Minibinder substitutions against a PVC group four-helix bundle protein

The target is a four-helix bundle protein from the PVC group, possibly a single domain of it.

Target sequence: MSSLELAEQMEERFLDFVGRICAVVEALPDTKTGRHISGQLIRCGTSPAPNYAEACAAESRADFTHKLGIVLKELRETRIWLKLVVKTGSMKKSKLEALIGECSELMNIIGASIVTTKANTPPKNRRR

Starting binder sequence: EKSKEEREKQIAKYELMAKRLKKHFKKVKKYLKKRAKKTGNWKLLRRAVNTFRRLMKLIRKLIKEAEEEAEEEE

Here is the predicted structure of the unmutated complex.
């Protein structure tokens, strides 16, 4: 699979993820708690997509890994909010289980990409 | 129960979120359009545009609900 094909697959997955976050927000109750969680999910659950796209346009490996670090951070927070939706009883676990799983998978993929990029970075001025 | 100041702060937060998201997706749309011209595949761009539109609609709904809540308390 080419790097272009991989980038397109990942961008599609992040857009699918955003759509599923929107669906959760649409399903949350119109209560003080539901509105608060909705705002947080929109903030952290939708930012991975544009940050990943910006990473694909990065001009350096350092900028690339920095942008992916932001993606990972936002995905980690998003997973917490999705679990909170379940724990507060706002939605059933069965409705969110697949989305929480996809969030975890995306975190694993992004984490591996960061590790791989750092391992493939040419040696620089080293003290030895 | 929220004070008038707290409600105004909540609305401002949603407006800032919408502005930042609009800026991000403008960059994403430009990038995807450039790539689609090279590959001939416009599907991902169409999906991004539809996703952005849905997301902005949700944020505007949250703003409207916060404004209506403030009016009811006055």
């Amino acid at each position: 699979m080419s790097s272009l094909e991989l980038a397109e697959q990942m961008e599609e997955r992040f857009l699918d993820f955003v759509g599923r976050i929107c669906a959760v927000v649409e399903a949350l109750p119109d209560t003080k708690t539901g509105r608060h969680i909705s705002g947080q999910l929109i903030r952290c659950g939708t930012s991975p997509a544009p940050n990943y796209a910006e990473a694909c346009a990065a001009e350096s490996r350092a900028d690339f890994t920095h942008k992916l670090g932001i993606v990972l951070k936002e995905l980690r927070e998003t997973r917490i909010w999705l679990k909170l939706v379940v724990k507060t009883g706002s939605m059933k676990k069965s409705k969110l289980e697949a989305l929480i799983g996809e969030c975890s998978e995306l975190m694993n993929i992004i984490g591996a990409s960061i590790v791989t990029t750092k391992a493939n970075t040419p040696p620089k001025n080293r003290r030895r | 129960e929220k004070s008038k100041e707290e409600r105004e702060k909540q609305i401002a937060k949603y407006e800032l979120m919408a502005k930042r998201l609009k800026k991000h997706f403008k960059k994403v749309k430009k990038y995807l359009k450039k790539r689609a011209k090279k590959t001939g595949n416009w599907k991902l761009l169409r999906r991004a545009v539809n996703t952005f539109r849905r997301l902005m609609k949700l944020i505007r709904k949250l703003i409207k609900e916060a404004e209506e809540e403030a009016e009811e308390e006055e």

Binding has not been measured, and all structures and effects described here are computational predictions.

The first variant makes the substitutions R35K and L44K in the starting binder. Predicted affinity falls sharply. Originally, R35 in binder helix 1 forms salt bridges with target E8 and E11, while L44 in helix 2 rests against those residues and target E12 and L15. The variant cannot be placed reliably on the target, so lysine apparently fails to fill one or both roles despite the acidic surroundings.

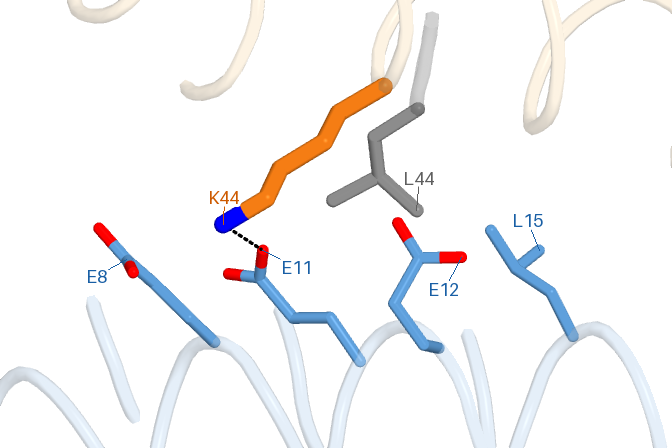
L44K beside target E8, E11, E12 and L15, with the old side chain gray, the new one orange and target residues blue. These views use one predicted model apiece and draw its polar contacts as dashes; the description keeps to bonds found in a majority of the models.

M17N, in helix 1, is predicted to boost binding. Methionine lies against target I42 and R43, whereas asparagine touches only R43. A polar side chain may suit the arginine's neighborhood, though the contacts alone do not explain the gain. This variant becomes the working design.

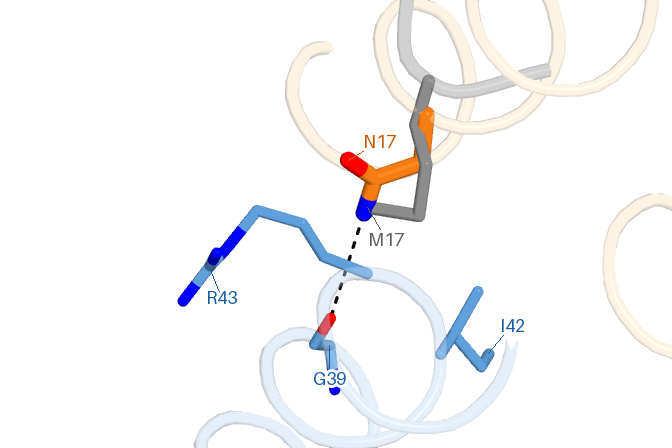
M17N near target G39, I42 and R43.

With E65T and E72A in helix 2, predicted affinity decreases. Neither glutamate has a stable target contact in the working design. The new T65 meets target R35, and A72 stays unengaged. Nothing in these contacts accounts for the loss, and both substitutions are dropped.

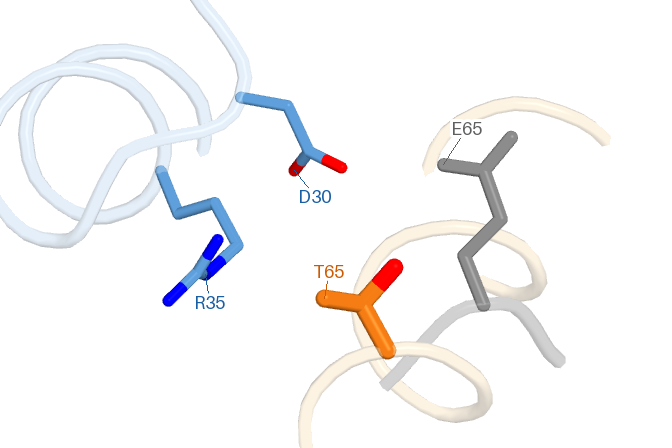
E65T with target D30 and R35.

Pairing H24N with R35K in helix 1 is expected to give a much weaker binder. Binder H24 sits against target P50 and hydrogen-bonds to E54, and binder R35 pairs with target E11. The variant has no dependable bound arrangement, and either substitution could be responsible.

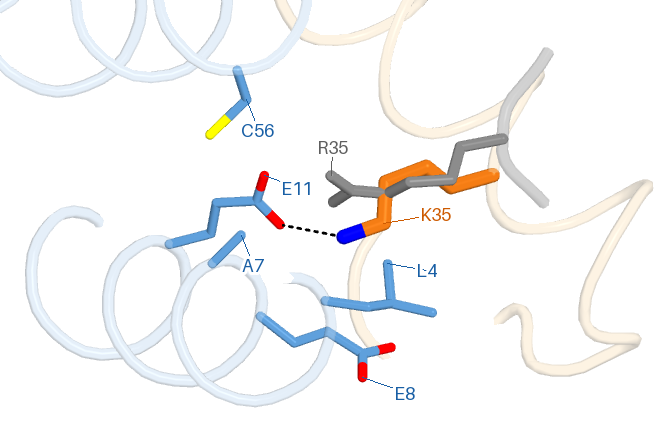
Binder R35K near target L4, E8 and E11.

The Y14H and L58H variant greatly underperforms in silico. Y14 in helix 1 ordinarily touches target G39, and L58 in helix 2 covers target C22 and V25. No convincing complex emerges with the histidines. A polar ring may be a poor match for the leucine's nonpolar patch, although that change is not tested alone.

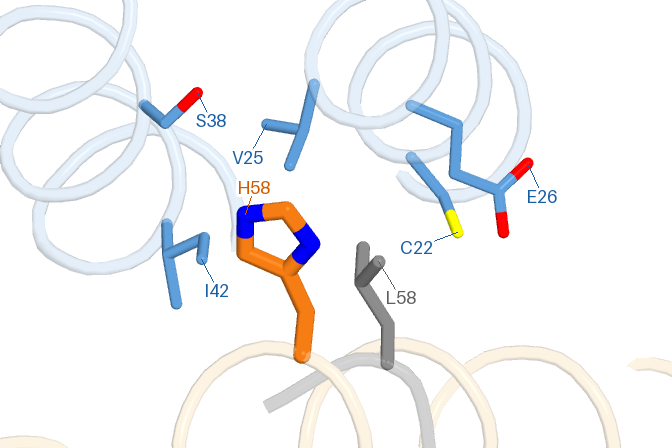
L58H beside target C22, V25 and E26.

F52Y, alone in helix 2, is predicted to diminish binding severely. Neither ring makes a lasting target contact, but the interface shifts elsewhere: binder H24 loses its hydrogen bond to target E54, binder K27 pairs with E54, and binder T51 leaves target L15. The added hydroxyl may disturb how the binder's own helices fit together.

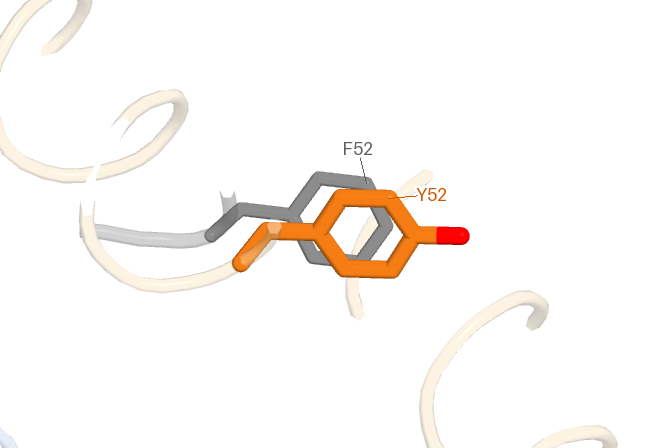
F52Y, with no target residue close enough to draw.

Combining H24N with V28F in helix 1 raises predicted affinity. N24 keeps the contact with target P50 but gives up the hydrogen bond to E54. Valine touches target P50 and A53, and the larger phenylalanine also reaches L15 and A49. Binder Y31 gains a hydrogen bond to target E11. Fuller coverage of the nonpolar surface is a plausible cause, though the substitutions are not separated. Both join M17N in the working design.

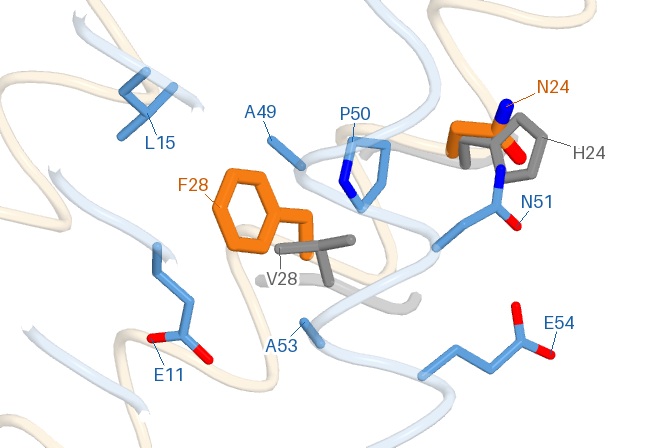
V28F and H24N among target L15, A49, P50, A53 and E54.

With R7K and L44F, predicted affinity decreases steeply. In helix 1, K7 no longer sits near the like-charged target K32, which would seem harmless. In helix 2, however, F44 keeps only E12 of the leucine's target partners, losing E11 and L15. Binder F28 also loses target L15, suggesting that the bulkier ring unsettles nearby packing.

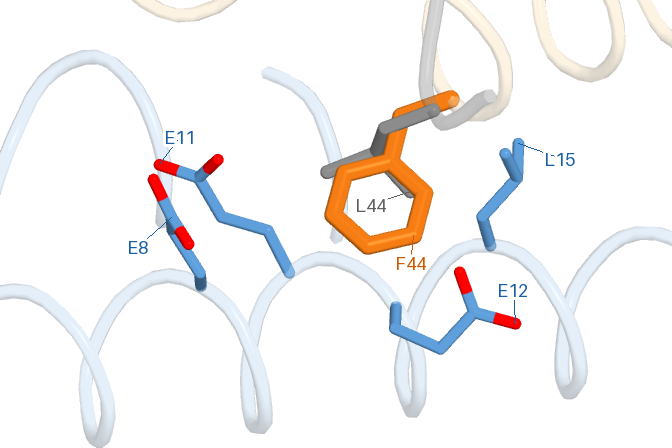
L44F beside target E11, E12 and L15.

Y14F with R35N, both in helix 1, is expected to be a far weaker binder. F14 lies against target R35 and G39 but lacks the tyrosine's hydrogen bond to the target backbone. At binder position 35, the short, neutral asparagine hardly reaches target L4, E8 and E11. Losing the arginine's salt bridges there probably contributes.

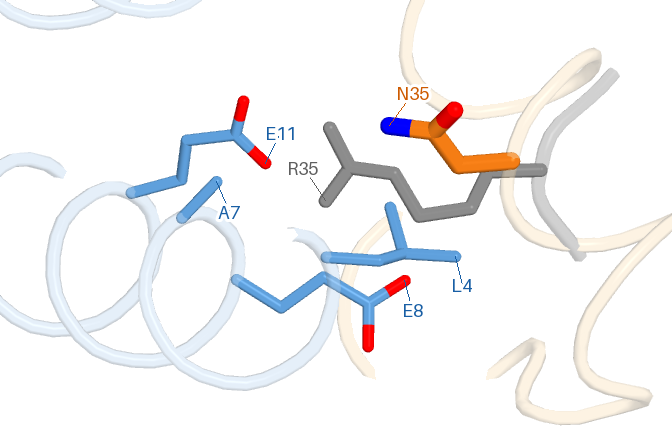
Binder R35N near target L4, E8 and E11.

F28L and R35Y, also in helix 1, together underperform by a wide margin in silico. Leucine offers less surface than phenylalanine to target L15, A49, P50 and A53, and tyrosine has no positive charge for target E8 and E11. Either could matter, but the modelled placement is too uncertain to show new contacts.

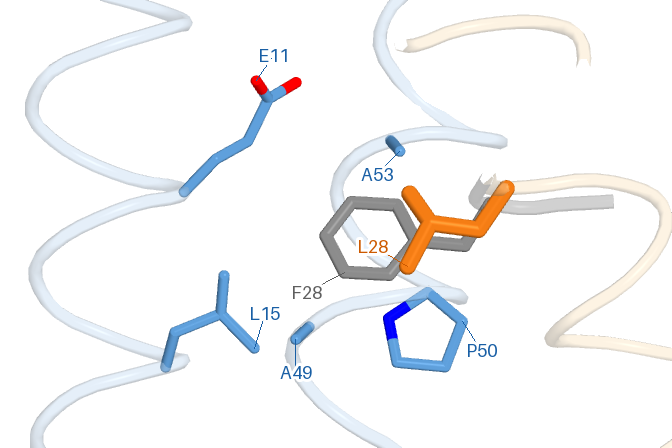
F28L, overlaid on the earlier design's pose, with target L15, A49, P50 and A53.

For the helix 1 pair F25M and F28Y, predicted affinity falls heavily. M25 loses the contact with target P50. Y28 still meets target A49, P50 and A53 but not L15, perhaps because its hydroxyl is poorly suited to that nonpolar spot. The working design keeps both phenylalanines.

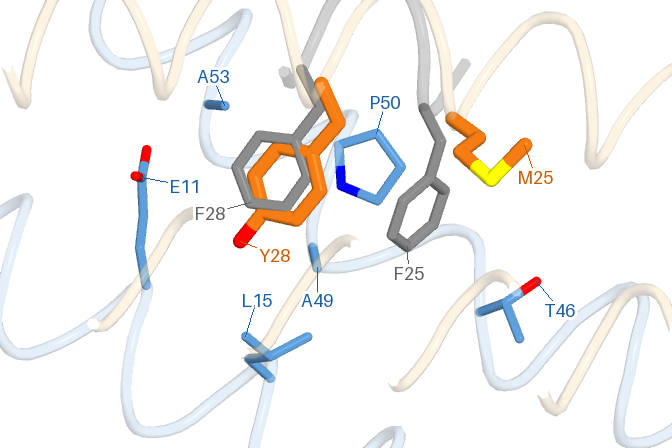
F28Y and F25M near target L15, A49, P50 and A53.

N41R and I59T leave predicted affinity about the same. In the binder's loop, R41 turns a marginal contact with target E8 into a salt bridge. In helix 2, T59 only grazes target I42, which isoleucine contacts more fully. The effects may cancel or may both be small, and neither substitution is kept.

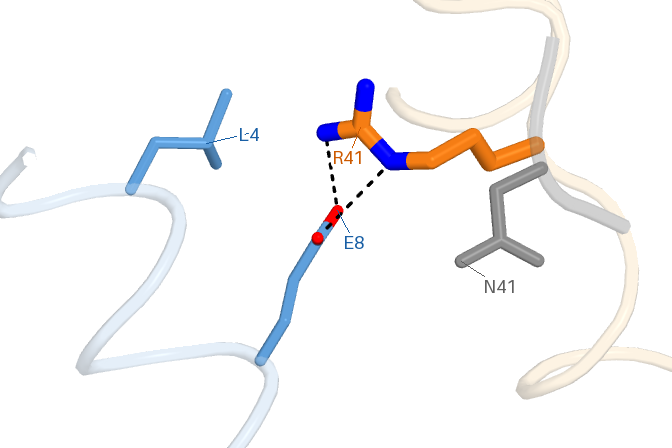
N41R with target L4 and E8.

L32K in helix 1 with L55Y in helix 2 is predicted to diminish binding greatly. Binder K32 forms a salt bridge with target E11, which leucine scarcely reaches, but binder Y31 and R35 lose their polar bonds to that glutamate. Y55 retains the contacts with target V18, C22, I42 and T46 and adds hydrogen bonds to the target backbone. Competition for E11, or crowding by the tyrosine, may outweigh the new bonds.

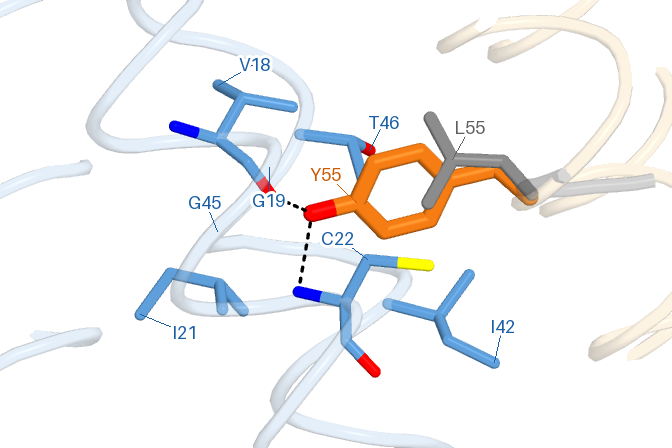
L55Y among target V18, C22, I42 and T46.

L55N on its own is expected to be a much weaker binder. The leucine occupies the largely nonpolar patch of target V18, C22, I42 and T46, and with asparagine the binder finds no reliable position. Together with the tyrosine result, this suggests that the site needs a hydrophobic side chain of moderate size.

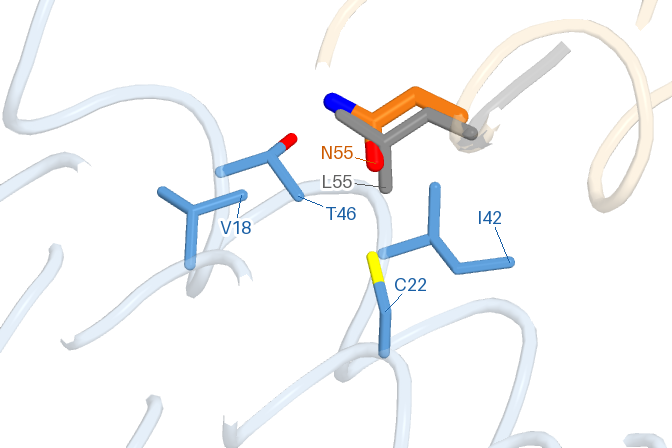
L55N beside target V18, C22, I42 and T46.

The N17Y and A48T variant roughly matches the working design in silico. In helix 1, Y17 trades a hydrogen bond to the backbone of target G39 for one to Q40, and lies along G39 and R43. In helix 2, both alanine and threonine merely brush target L15. Position 17 seems to accept hydrogen-bonding side chains of different sizes. The working design is unchanged.

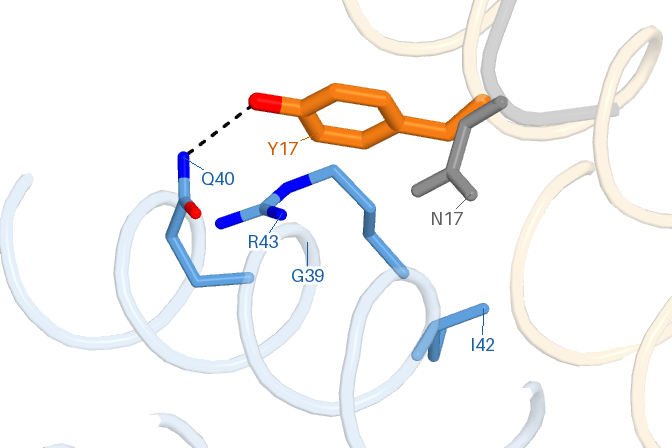
N17Y near target G39, Q40 and R43.

With K2Q near the N terminus and R20A in helix 1, predicted affinity increases. Q2 touches target K32, whereas the lysine has no stable partner, and A20 settles against target R43, which the arginine hardly contacts. Binder L21 gains contacts with target I42 and T46, although binder Y14 and Y31 lose hydrogen bonds. Removing positive charge near basic target residues may allow a closer approach. Both substitutions are kept, with their separate contributions unknown.

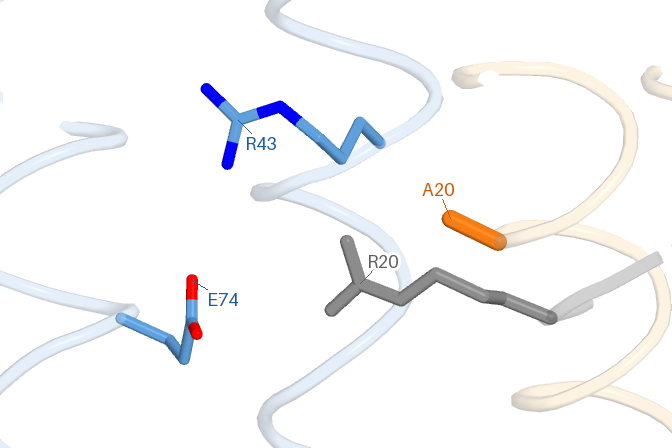
R20A beside target R43.

The best design overall carries K2Q, M17N, R20A, H24N and V28F, and is expected to be a much stronger binder than the starting sequence.

Final binder sequence: EQSKEEREKQIAKYELNAKALKKNFKKFKKYLKKRAKKTGNWKLLRRAVNTFRRLMKLIRKLIKEAEEEAEEEE

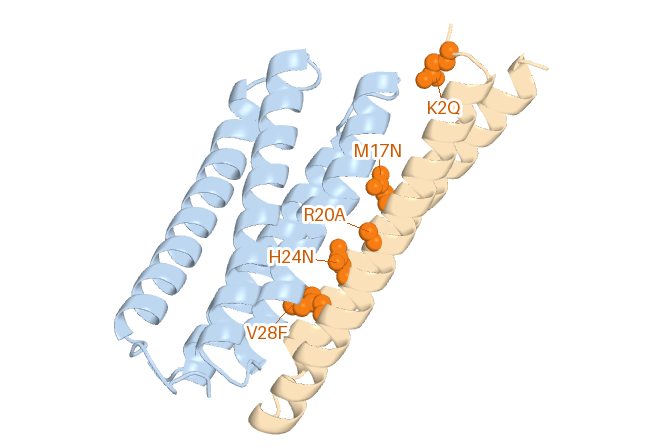
The final complex, with the target pale blue, the binder pale orange and the side chains that differ from the start as orange spheres.

The predictions favor a binder with a hydrophobic center: phenylalanine at 28 against target L15, A49, P50 and A53, leucine at 44 against target L15, and leucines at 55 and 58 along target C22 and V25. They also favor phenylalanine at 52, which meets target V18 and T46 in the final model. The evidence is most direct for positions 52 and 55, each of which is also changed in isolation.

Around that center, the predictions favor matching the local charge. Binder R35, R47, R54 and K27 pair with target E11, D16, E26 and E54, respectively, although only R35 is varied among them. Near the basic target residues K32 and R43, neutral side chains are preferred: glutamine at 2, alanine at 20 and hydrogen-bonding residues such as asparagine at 17 and 24. The results argue against replacing binder R35, putting polar groups or extra bulk at the central leucines, or adding a hydroxyl to F28 or F52.